Q: A glutamate sits on a helix at this site, between an arginine and an asparagine, with strands alongside. How does the nanobody meet it? The target sequence comes from a Bacteroidota lead, cadmium, zinc and mercury transporting ATPase: MKHSYKITGMSCNGCRTKVETTLNAISGVEAIVTLEPAVAQITMEKHIPTSQIQEALTKAGNYTIEMENSNDTINETMENPKEKSCCCNNKK

The starting nanobody is: EVQLVESGGGLVQPGRSLTLSCAASGFTIANNRNGWYRQAPGKQRELVAAINRRLTHYADSVKGRFTISRDNAKNSIYLQMNSLRPEDTALYYCAALDYAIPVQYWGQGTQVTVSS

Predicted structure:
């Protein structure tokens, strides 16, 4: 079953990539993370509490996840995280 | 060396269909996140469609008209675009995320123009 989660703290595609990779590293989880809107669409083989997903994201950076409540999908005027810097397009 | 090479773009009339292809080399696209983005002149690049293993996502503006798919044997990603509209005119980019590194790769883009 597919669930939609709102993600806070992503400012660029580099952040989105890190968040998506982190989510997909969770056993039994498949996720697609978008930046505009800042959402993760997640399927789970077994139910995983949102708090466990949050713990994984916290290890990756200053990212917050919460279940989407039939929320608006278009309002993302300024997505600058104030406490966490993120590298956009780190081409090594 | 990783490369993504798009093809299939062109000039088409409204209501027609196009299939975009993206051939990947230098890494395996299976079990990785892949997608198509587009950028129209004067606009920001936007996600059009994405595919993970079985999970797909589409922008609302293309849902029901576009279909993303993947052929793991050919290491290729496709975008079937039906019922094309003038507002679909854009440079379309293939993107692939290699989870092992991680890093996201981009193609050079293929132009799609929908015009009478």
């Amino acid at each position: 079953m597919k669930h939609s989660y709102k993600i806070t703290g992503m400012s660029c595609n580099g952040c989105r990539t890190k968040v998506e990779t982190t989510l997909n590293a969770i056993s039994g989880v498949e996720a697609i993370v978008t930046l505009e809107p800042a959402v993760a669409q997640i399927t789970m083989e077994k139910h995983i509490p949102t708090s466990q997903i949050q713990e994984a994201l916290t290890k990756a950076g200053n990212y917050t996840i919460e279940m989407e409540n039939s929320n608006d999908t278009i309002n993302e005027t300024m997505e600058n995280p104030k406490e966490k810097s993120c590298c956009c397009n780190n081409k090594k | 060396e990783v490369q993504l090479v798009e093809s299939g773009g062109g000039l088409v009339q409204p209501g027609r269909s196009l299939t975009l292809s993206c051939a990947a080399s230098g890494f395996t696209i299976a079990n990785n996140r892949n997608g198509w983005y587009r950028q129209a002149p004067g606009k920001q690049r936007e996600l059009v469609a994405a595919i993970n293993r079985r999970l797909t996502h589409y922008a609302d503006s293309v849902k029901g008209r576009f279909t993303i798919s993947r052929d793991n044997a050919k290491n290729s990603i496709y975008l079937q675009m039906n019922s094309l509209r003038p507002e679909d005119t854009a440079l379309y980019y293939c993107a692939a995320l290699d989870y092992a590194i991680p890093v996201q790769y981009w193609g050079q883009g293929t132009q799609v123009t929908v015009s009478s």

A: All structures and outcomes here come from computation, with nothing measured experimentally. Numbering runs sequentially along each chain, without an antibody scheme. That glutamate, target Glu20, meets binder Arg33 from CDR1 and Leu97 and Tyr99 from CDR3. The binder's CDR2 lies against the strands, around target Glu30 and Ile32.

Q: In CDR3, binder Gln104 hydrogen-bonds to target Arg16. Is the Gln104 to Glu variant a poorer binder than the start?

A: No, it is predicted to be better. Glu104 forms a salt bridge with target Arg16 and a hydrogen bond to Asn13. A negative charge on a similarly sized side chain probably suits the arginine. This variant becomes the current lead.

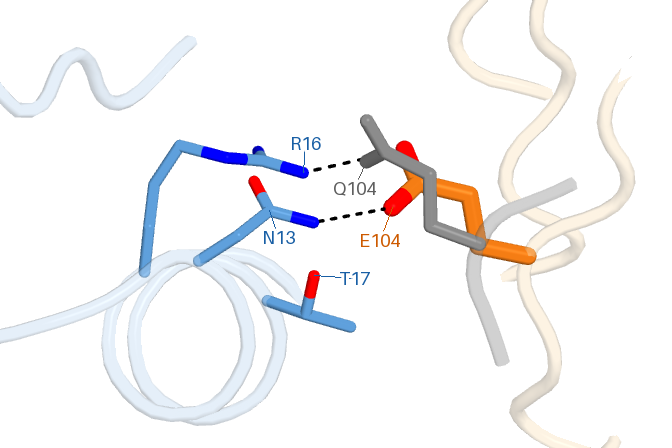
Gln104 to Glu is shown with the old side chain gray, the new one orange, and target Asn13, Arg16 and Thr17 blue. Throughout, dashed lines are the polar contacts of just the one model drawn; only those that persist from model to model count as bonds in the text.

Q: Binder Tyr99 rests against target Glu20, Thr21 and Asn24, hydrogen-bonding to Glu20 and Asn24. What is the expected affinity change for Tyr99 to Asn?

A: A predicted decrease. Asn99 only grazes target Thr21. Though polar, it seems too short to span the helix as the ring does.

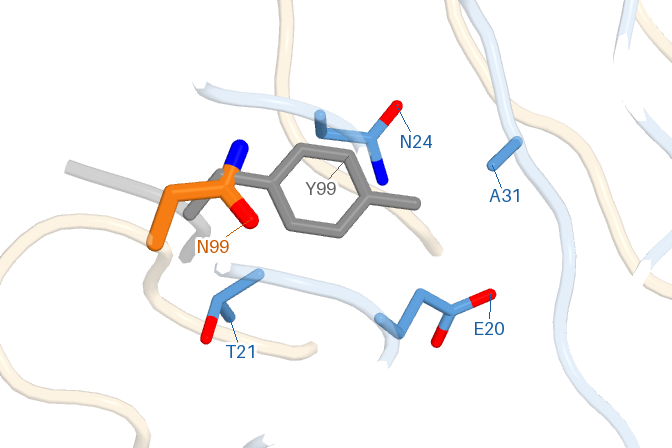
Tyr99 to Asn is shown with target Glu20, Thr21, Asn24 and Ala31.

Q: Binder Pro102, in CDR3, leans on target Thr21. Which way does binding move with Pro102 to Asp?

A: Neither way appreciably, in the prediction. Asp102 touches and hydrogen-bonds to target Thr17 and Thr21, and its backbone bonds to target Lys91, but binder Arg54 loses a salt bridge to target Glu30. That loss, or the cost of stripping water from a charge, may cancel the gains. The current lead keeps proline.

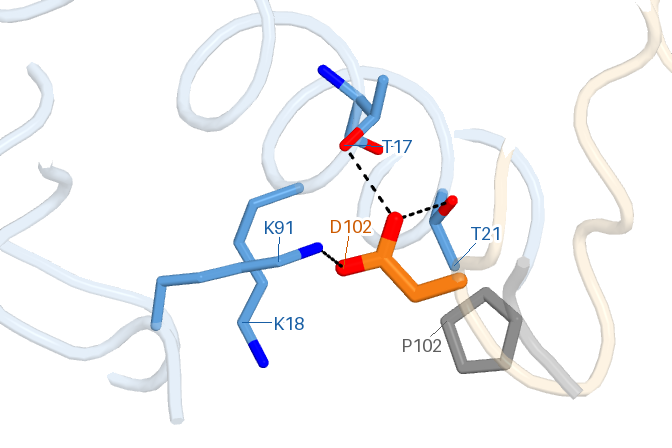
Pro102 to Asp is shown with target Thr17, Lys18, Thr21 and Lys91.

Q: Would Tyr99 to His, putting another ring against target Glu20, Thr21 and Asn24, strengthen the grip?

A: No, the modelled grip weakens. His99 keeps the hydrogen bond to target Glu20 but no longer lies against it, and loses the bond to Asn24. Some CDR2 contacts also go. The smaller ring probably cannot bridge both polar partners.

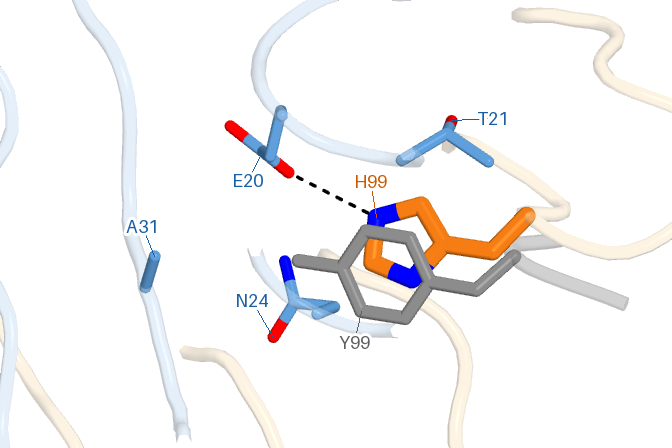
Tyr99 to His is shown with target Glu20, Thr21, Asn24 and Ala31.

Q: Binder Pro102 touches target Thr21, while its neighbour Val103 has no steady contact. Would Pro102 to Asp with Val103 to Glu compromise the hold?

A: Unlikely; the predicted hold tightens, and both changes enter the current lead. Asp102 touches and hydrogen-bonds to target Thr17 and Thr21, while Glu103 finds no steady partner. Since Asp102 alone is neutral, Glu103 appears to help in this pairing, though its contacts do not explain how.

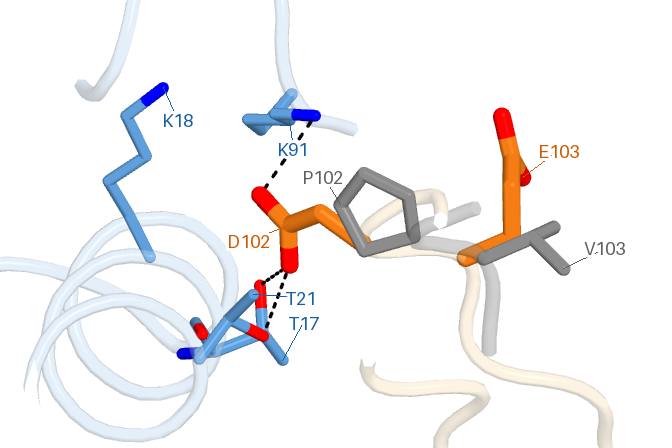
Pro102 to Asp and Val103 to Glu are shown with target Thr17, Lys18, Thr21 and Lys91.

Q: Binder Glu104 now touches target Thr17 as well as Asn13 and Arg16. Does Glu104 to Ser raise binding?

A: It doesn't; predicted binding falls sharply, and the nanobody cannot be placed reliably. Serine presumably lacks both the reach and the charge to pair with target Arg16.

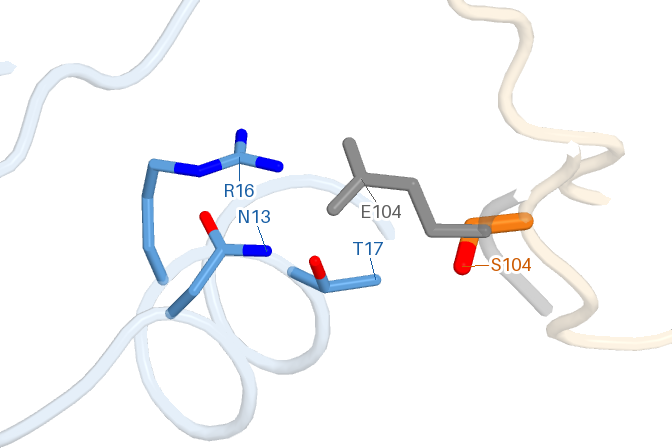
Glu104 to Ser is shown with target Asn13, Arg16 and Thr17.

Q: Binder Arg33 forms a salt bridge with target Glu20 and bonds to the backbone of target Val33, but sits near the like-charged Arg16. Is the Arg33 to Ile variant a poorer binder than the current lead?

A: Yes, far poorer by prediction. Ile33 still touches target Glu20, but both polar links vanish, and binder Tyr99 also loses hold of Glu20. Any relief from repulsion seems small beside those losses.

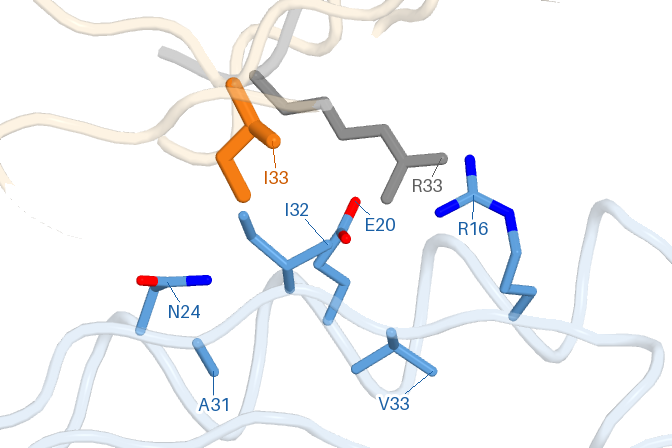
Arg33 to Ile is shown with target Arg16, Glu20, Asn24, Ala31, Ile32 and Val33.

Q: In CDR2, binder Thr56 brushes target Lys2 and Ile32, while binder Asp102 bonds to target Thr17 and Thr21. What affinity change is expected from Thr56 to Ser with Asp102 to Pro?

A: A computed decrease. Ser56 stays marginal, Pro102 merely touches target Thr21, and binder Glu104 loses contact with target Thr17. The lost hydrogen bonds may contribute, but the two changes cannot be separated.

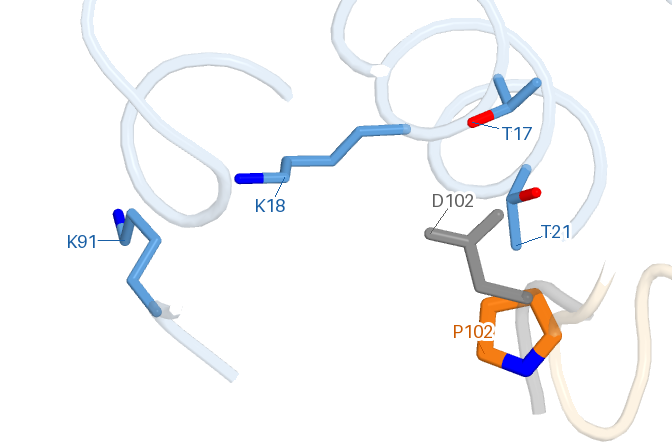
Asp102 to Pro is shown with target Thr17, Lys18, Thr21 and Lys91.

Q: Binder Arg54, in CDR2, lies against target Glu30 and bonds to it through its own backbone. In which direction does Arg54 to Tyr move binding?

A: Downward, in the model. Tyr54 still touches target Glu30 but loses the hydrogen bond. A neutral ring probably suits this acidic spot less than a flexible, positive side chain.

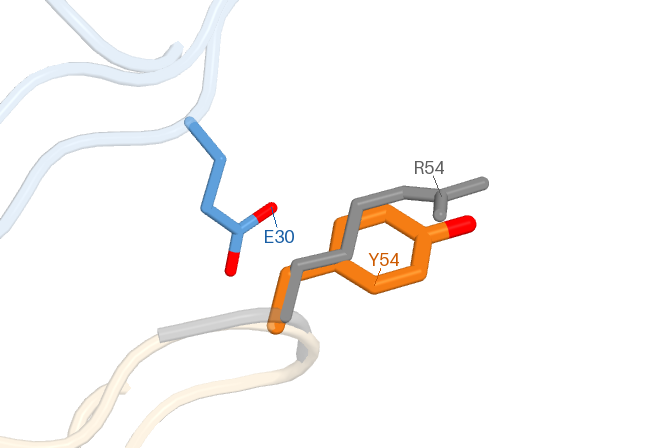
Arg54 to Tyr is shown with target Glu30.

Q: Binder Ile101, in CDR3, has no lasting target contact. Would Ile101 to Asn strengthen the grip?

A: No, the predicted grip weakens greatly. Asn101 has no steady partner either, and the small shifts elsewhere do not explain so large a drop. Isoleucine may support the loop's shape.

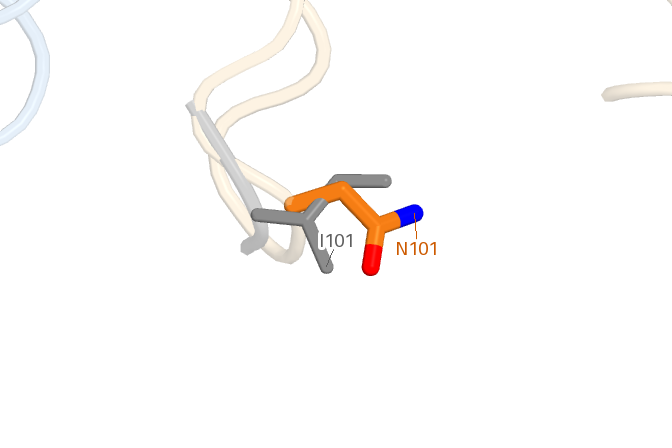
Ile101 to Asn is shown, with no target residue near enough to draw.

Q: Binder Tyr99 bonds to target Glu20, Asn24 and the Ala31 backbone, and binder Asp102 to both helix threonines. Would Tyr99 to Met with Asp102 to Ser compromise the hold?

A: Yes, the computed hold loosens. Met99 only rests on target Asn24, and Ser102 bonds only to target Thr21. The thinner polar network is a plausible cause, with each change's share unknown.

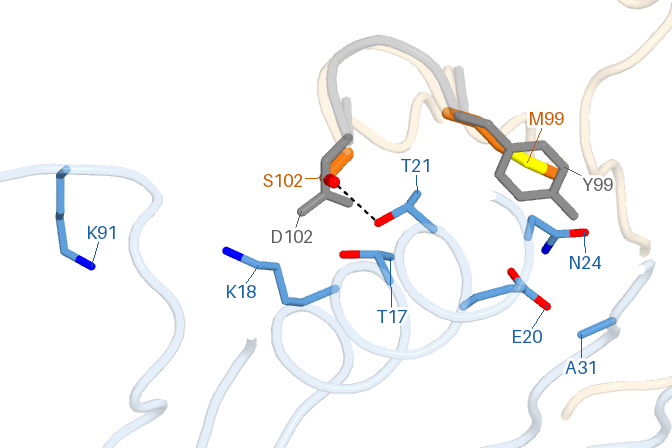
Tyr99 to Met and Asp102 to Ser are shown with target Thr17, Lys18, Glu20, Thr21, Asn24, Ala31 and Lys91.

Q: The backbone of binder Arg53, in CDR2, bonds to target Glu30. Does Arg53 to Glu raise binding?

A: It doesn't; it lowers predicted binding. The backbone bond survives, so the contacts offer no explanation, although repulsion between the two glutamates is plausible.

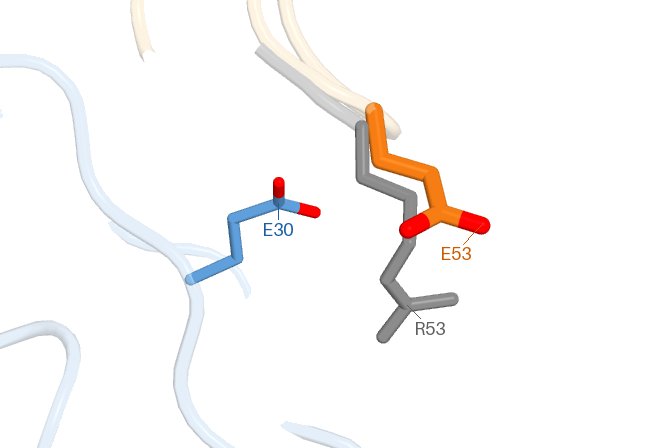
Arg53 to Glu is shown with target Glu30.

Q: Binder Arg54 meets target Glu30, and binder Leu97 covers target Thr17 and Glu20. Does Arg54 to Lys with Leu97 to Gly make a poorer binder?

A: Yes, a much poorer one in the model. Lys54 keeps only the backbone bond, Gly97 has no steady contact, and binder Asp102 loses target Thr17. Removing leucine may leave a gap and loosen CDR3, but lysine could share the blame.

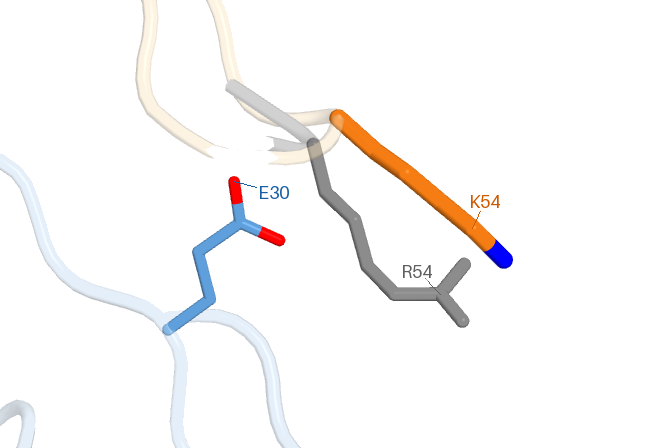
Arg54 to Lys is shown with target Glu30.

Q: With binder Thr56 skimming target Lys2 and Ile32, and binder Asp102 bonded to the helix threonines, what is expected of affinity for Thr56 to Phe with Asp102 to Gln?

A: A predicted decrease. Phe56 hardly engages despite its size. Gln102 touches target Thr17, Lys18 and Thr21 without hydrogen bonds, so the added bulk seems to buy little in this pair.

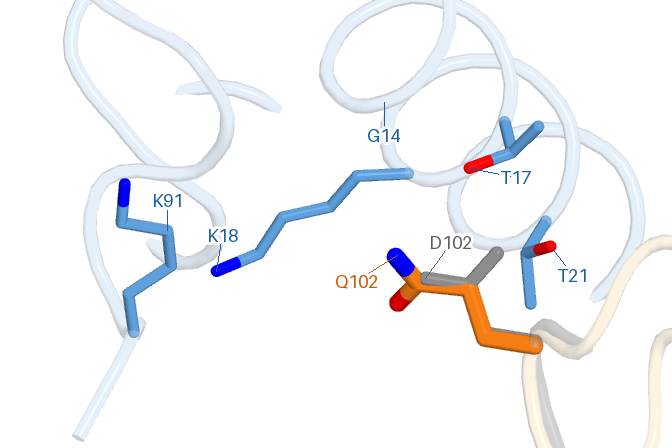
Asp102 to Gln is shown with target Gly14, Thr17, Lys18, Thr21 and Lys91.

Q: Binder His57, in CDR2, lies across target Ile32 and Thr34. Which way does binding go if His57 to Ser accompanies Asp102 to Trp at the helix threonines?

A: Steeply downward, by prediction. Ser57 reaches only target Ile32. Trp102 leans on target Lys18 and Thr21, without aspartate's hydrogen bonds. The pair probably worsens the fit on strand and helix together.

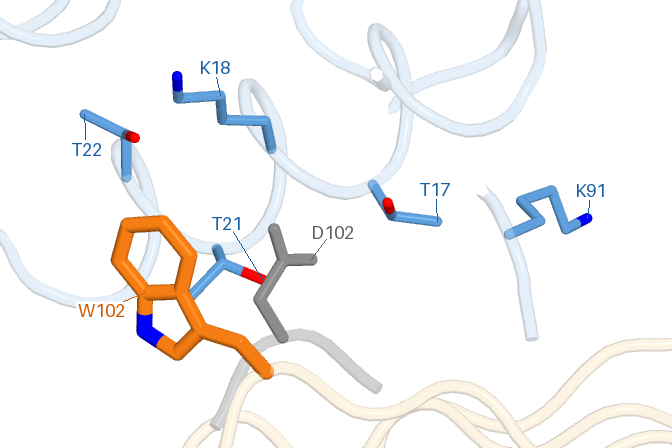
Asp102 to Trp is shown with target Thr17, Lys18, Thr21, Thr22 and Lys91.

Q: Binder Arg33 pairs with target Glu20, and binder Arg53 has its backbone bond to target Glu30. Would Arg33 to Ser with Arg53 to Val strengthen the grip?

A: No, the modelled grip is far weaker, and no trustworthy arrangement of the complex emerges. Losing positive charges near target glutamates is a likely reason, consistent with the earlier single changes at both positions.

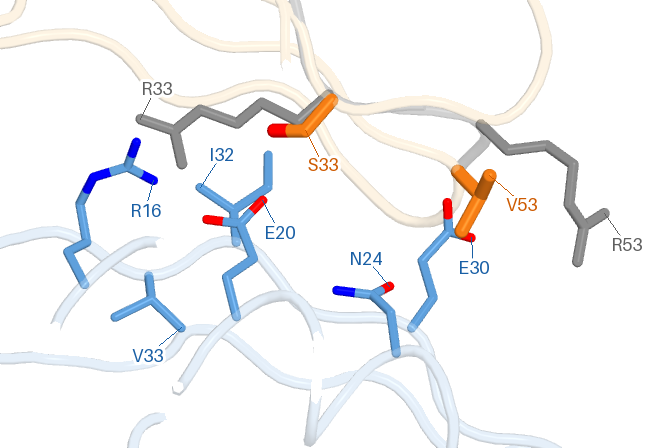
Arg33 to Ser and Arg53 to Val are laid onto the earlier design's pose, with target Arg16, Glu20, Asn24, Glu30, Ile32 and Val33.

Q: Would Arg53 to Lys, beside target Glu30, compromise the hold when combined with Tyr99 to Phe, where tyrosine bonds to target Glu20, Asn24 and Ala31?

A: Yes, the predicted hold slackens. Lys53 keeps its backbone bond, and Phe99 covers target Glu20, Thr21 and Asn24 without hydrogen bonds. The missing hydroxyl is a reasonable suspect, though this variant does not isolate it.

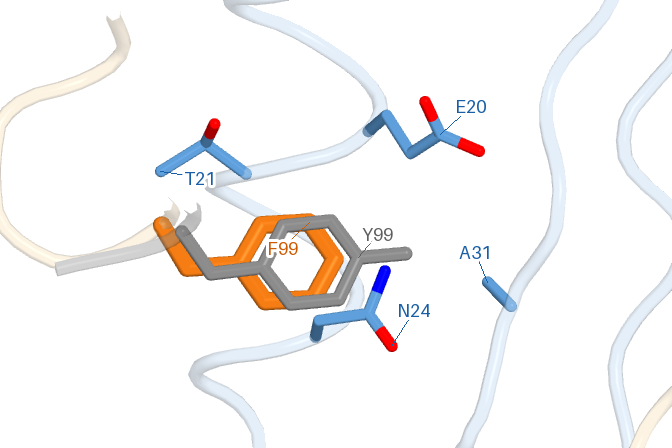
Tyr99 to Phe is shown with target Glu20, Thr21, Asn24 and Ala31.

Q: In CDR2, binder Asn52 touches target Glu30 and Ile32 and bonds to the Ala31 backbone, while binder His57 covers target Ile32 and Thr34. Does Asn52 to His with His57 to Thr raise binding?

A: It doesn't; computed binding drops heavily. His52 trades the bond to target Ala31 for one to Asn24, and Thr57 misses target Thr34. Binder Arg53 and Arg54 both lose their backbone bonds to target Glu30, suggesting that CDR2 is unseated.

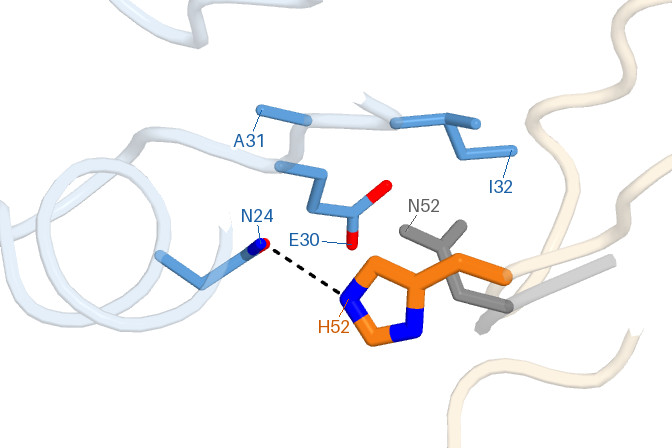
Asn52 to His is shown with target Asn24, Glu30, Ala31 and Ile32.

Q: Binder Asn34, in CDR1, has no steady target contact, while binder Asp102 bonds to target Thr17 and Thr21. Does Asn34 to Met with Asp102 to Ala give a poorer binder?

A: No, a better one by prediction, and it becomes the current lead. Met34 has no steady partner, Ala102 simply touches target Thr21, and binder Arg54 gains a salt bridge to target Glu45. Methionine might improve internal packing, and alanine avoids burying a charge, but neither can be credited alone.

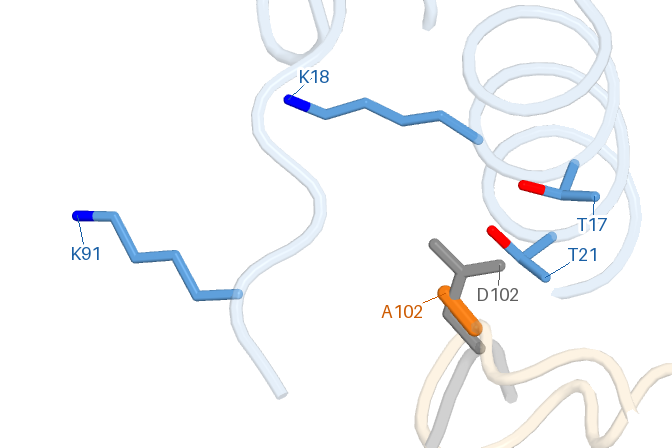
Asp102 to Ala is shown with target Thr17, Lys18, Thr21 and Lys91.

Q: Which variant ranks best overall?

A: That one, which differs from the start by Asn34 to Met, Pro102 to Ala, Val103 to Glu and Gln104 to Glu. It is predicted to bind far better than the start, with a confidently modelled interface. Its sequence is: EVQLVESGGGLVQPGRSLTLSCAASGFTIANNRMGWYRQAPGKQRELVAAINRRLTHYADSVKGRFTISRDNAKNSIYLQMNSLRPEDTALYYCAALDYAIAEEYWGQGTQVTVSS

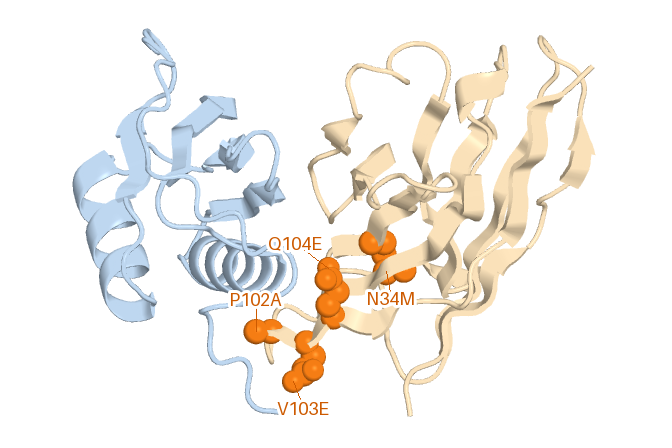
The whole final complex is shown with the target pale blue, the binder pale orange, and side chains that differ from the start as orange spheres.

Q: What does this target want from a binder?

A: Along the helix, the predictions favor matched charges: binder Arg33 against target Glu20, and binder Glu104 against target Arg16. They also favor tyrosine at binder position 99, probably for its reach and hydrogen bonds. Binder Leu97 adds nonpolar cover, though its evidence comes from a paired change.

Along the strands, they favor binder Arg53 and Arg54 near the target's acidic Glu30 and Glu45, with binder Ala50, Asn52, Leu55 and His57 gathered around target Ile32. Binder position 102 need not hydrogen-bond, since alanine serves alongside Met34. Away from direct contact, the predictions favor keeping binder Ile101 and, at least alongside Asp102, introducing Glu103.

They disfavor removing either helix salt bridge, replacing the tyrosine, putting an acid at binder position 53 or making position 101 polar. Combinations that add bulk at 102, strip the side chain from 97 or disturb CDR2's backbone bonds to the strand are also predicted to weaken binding.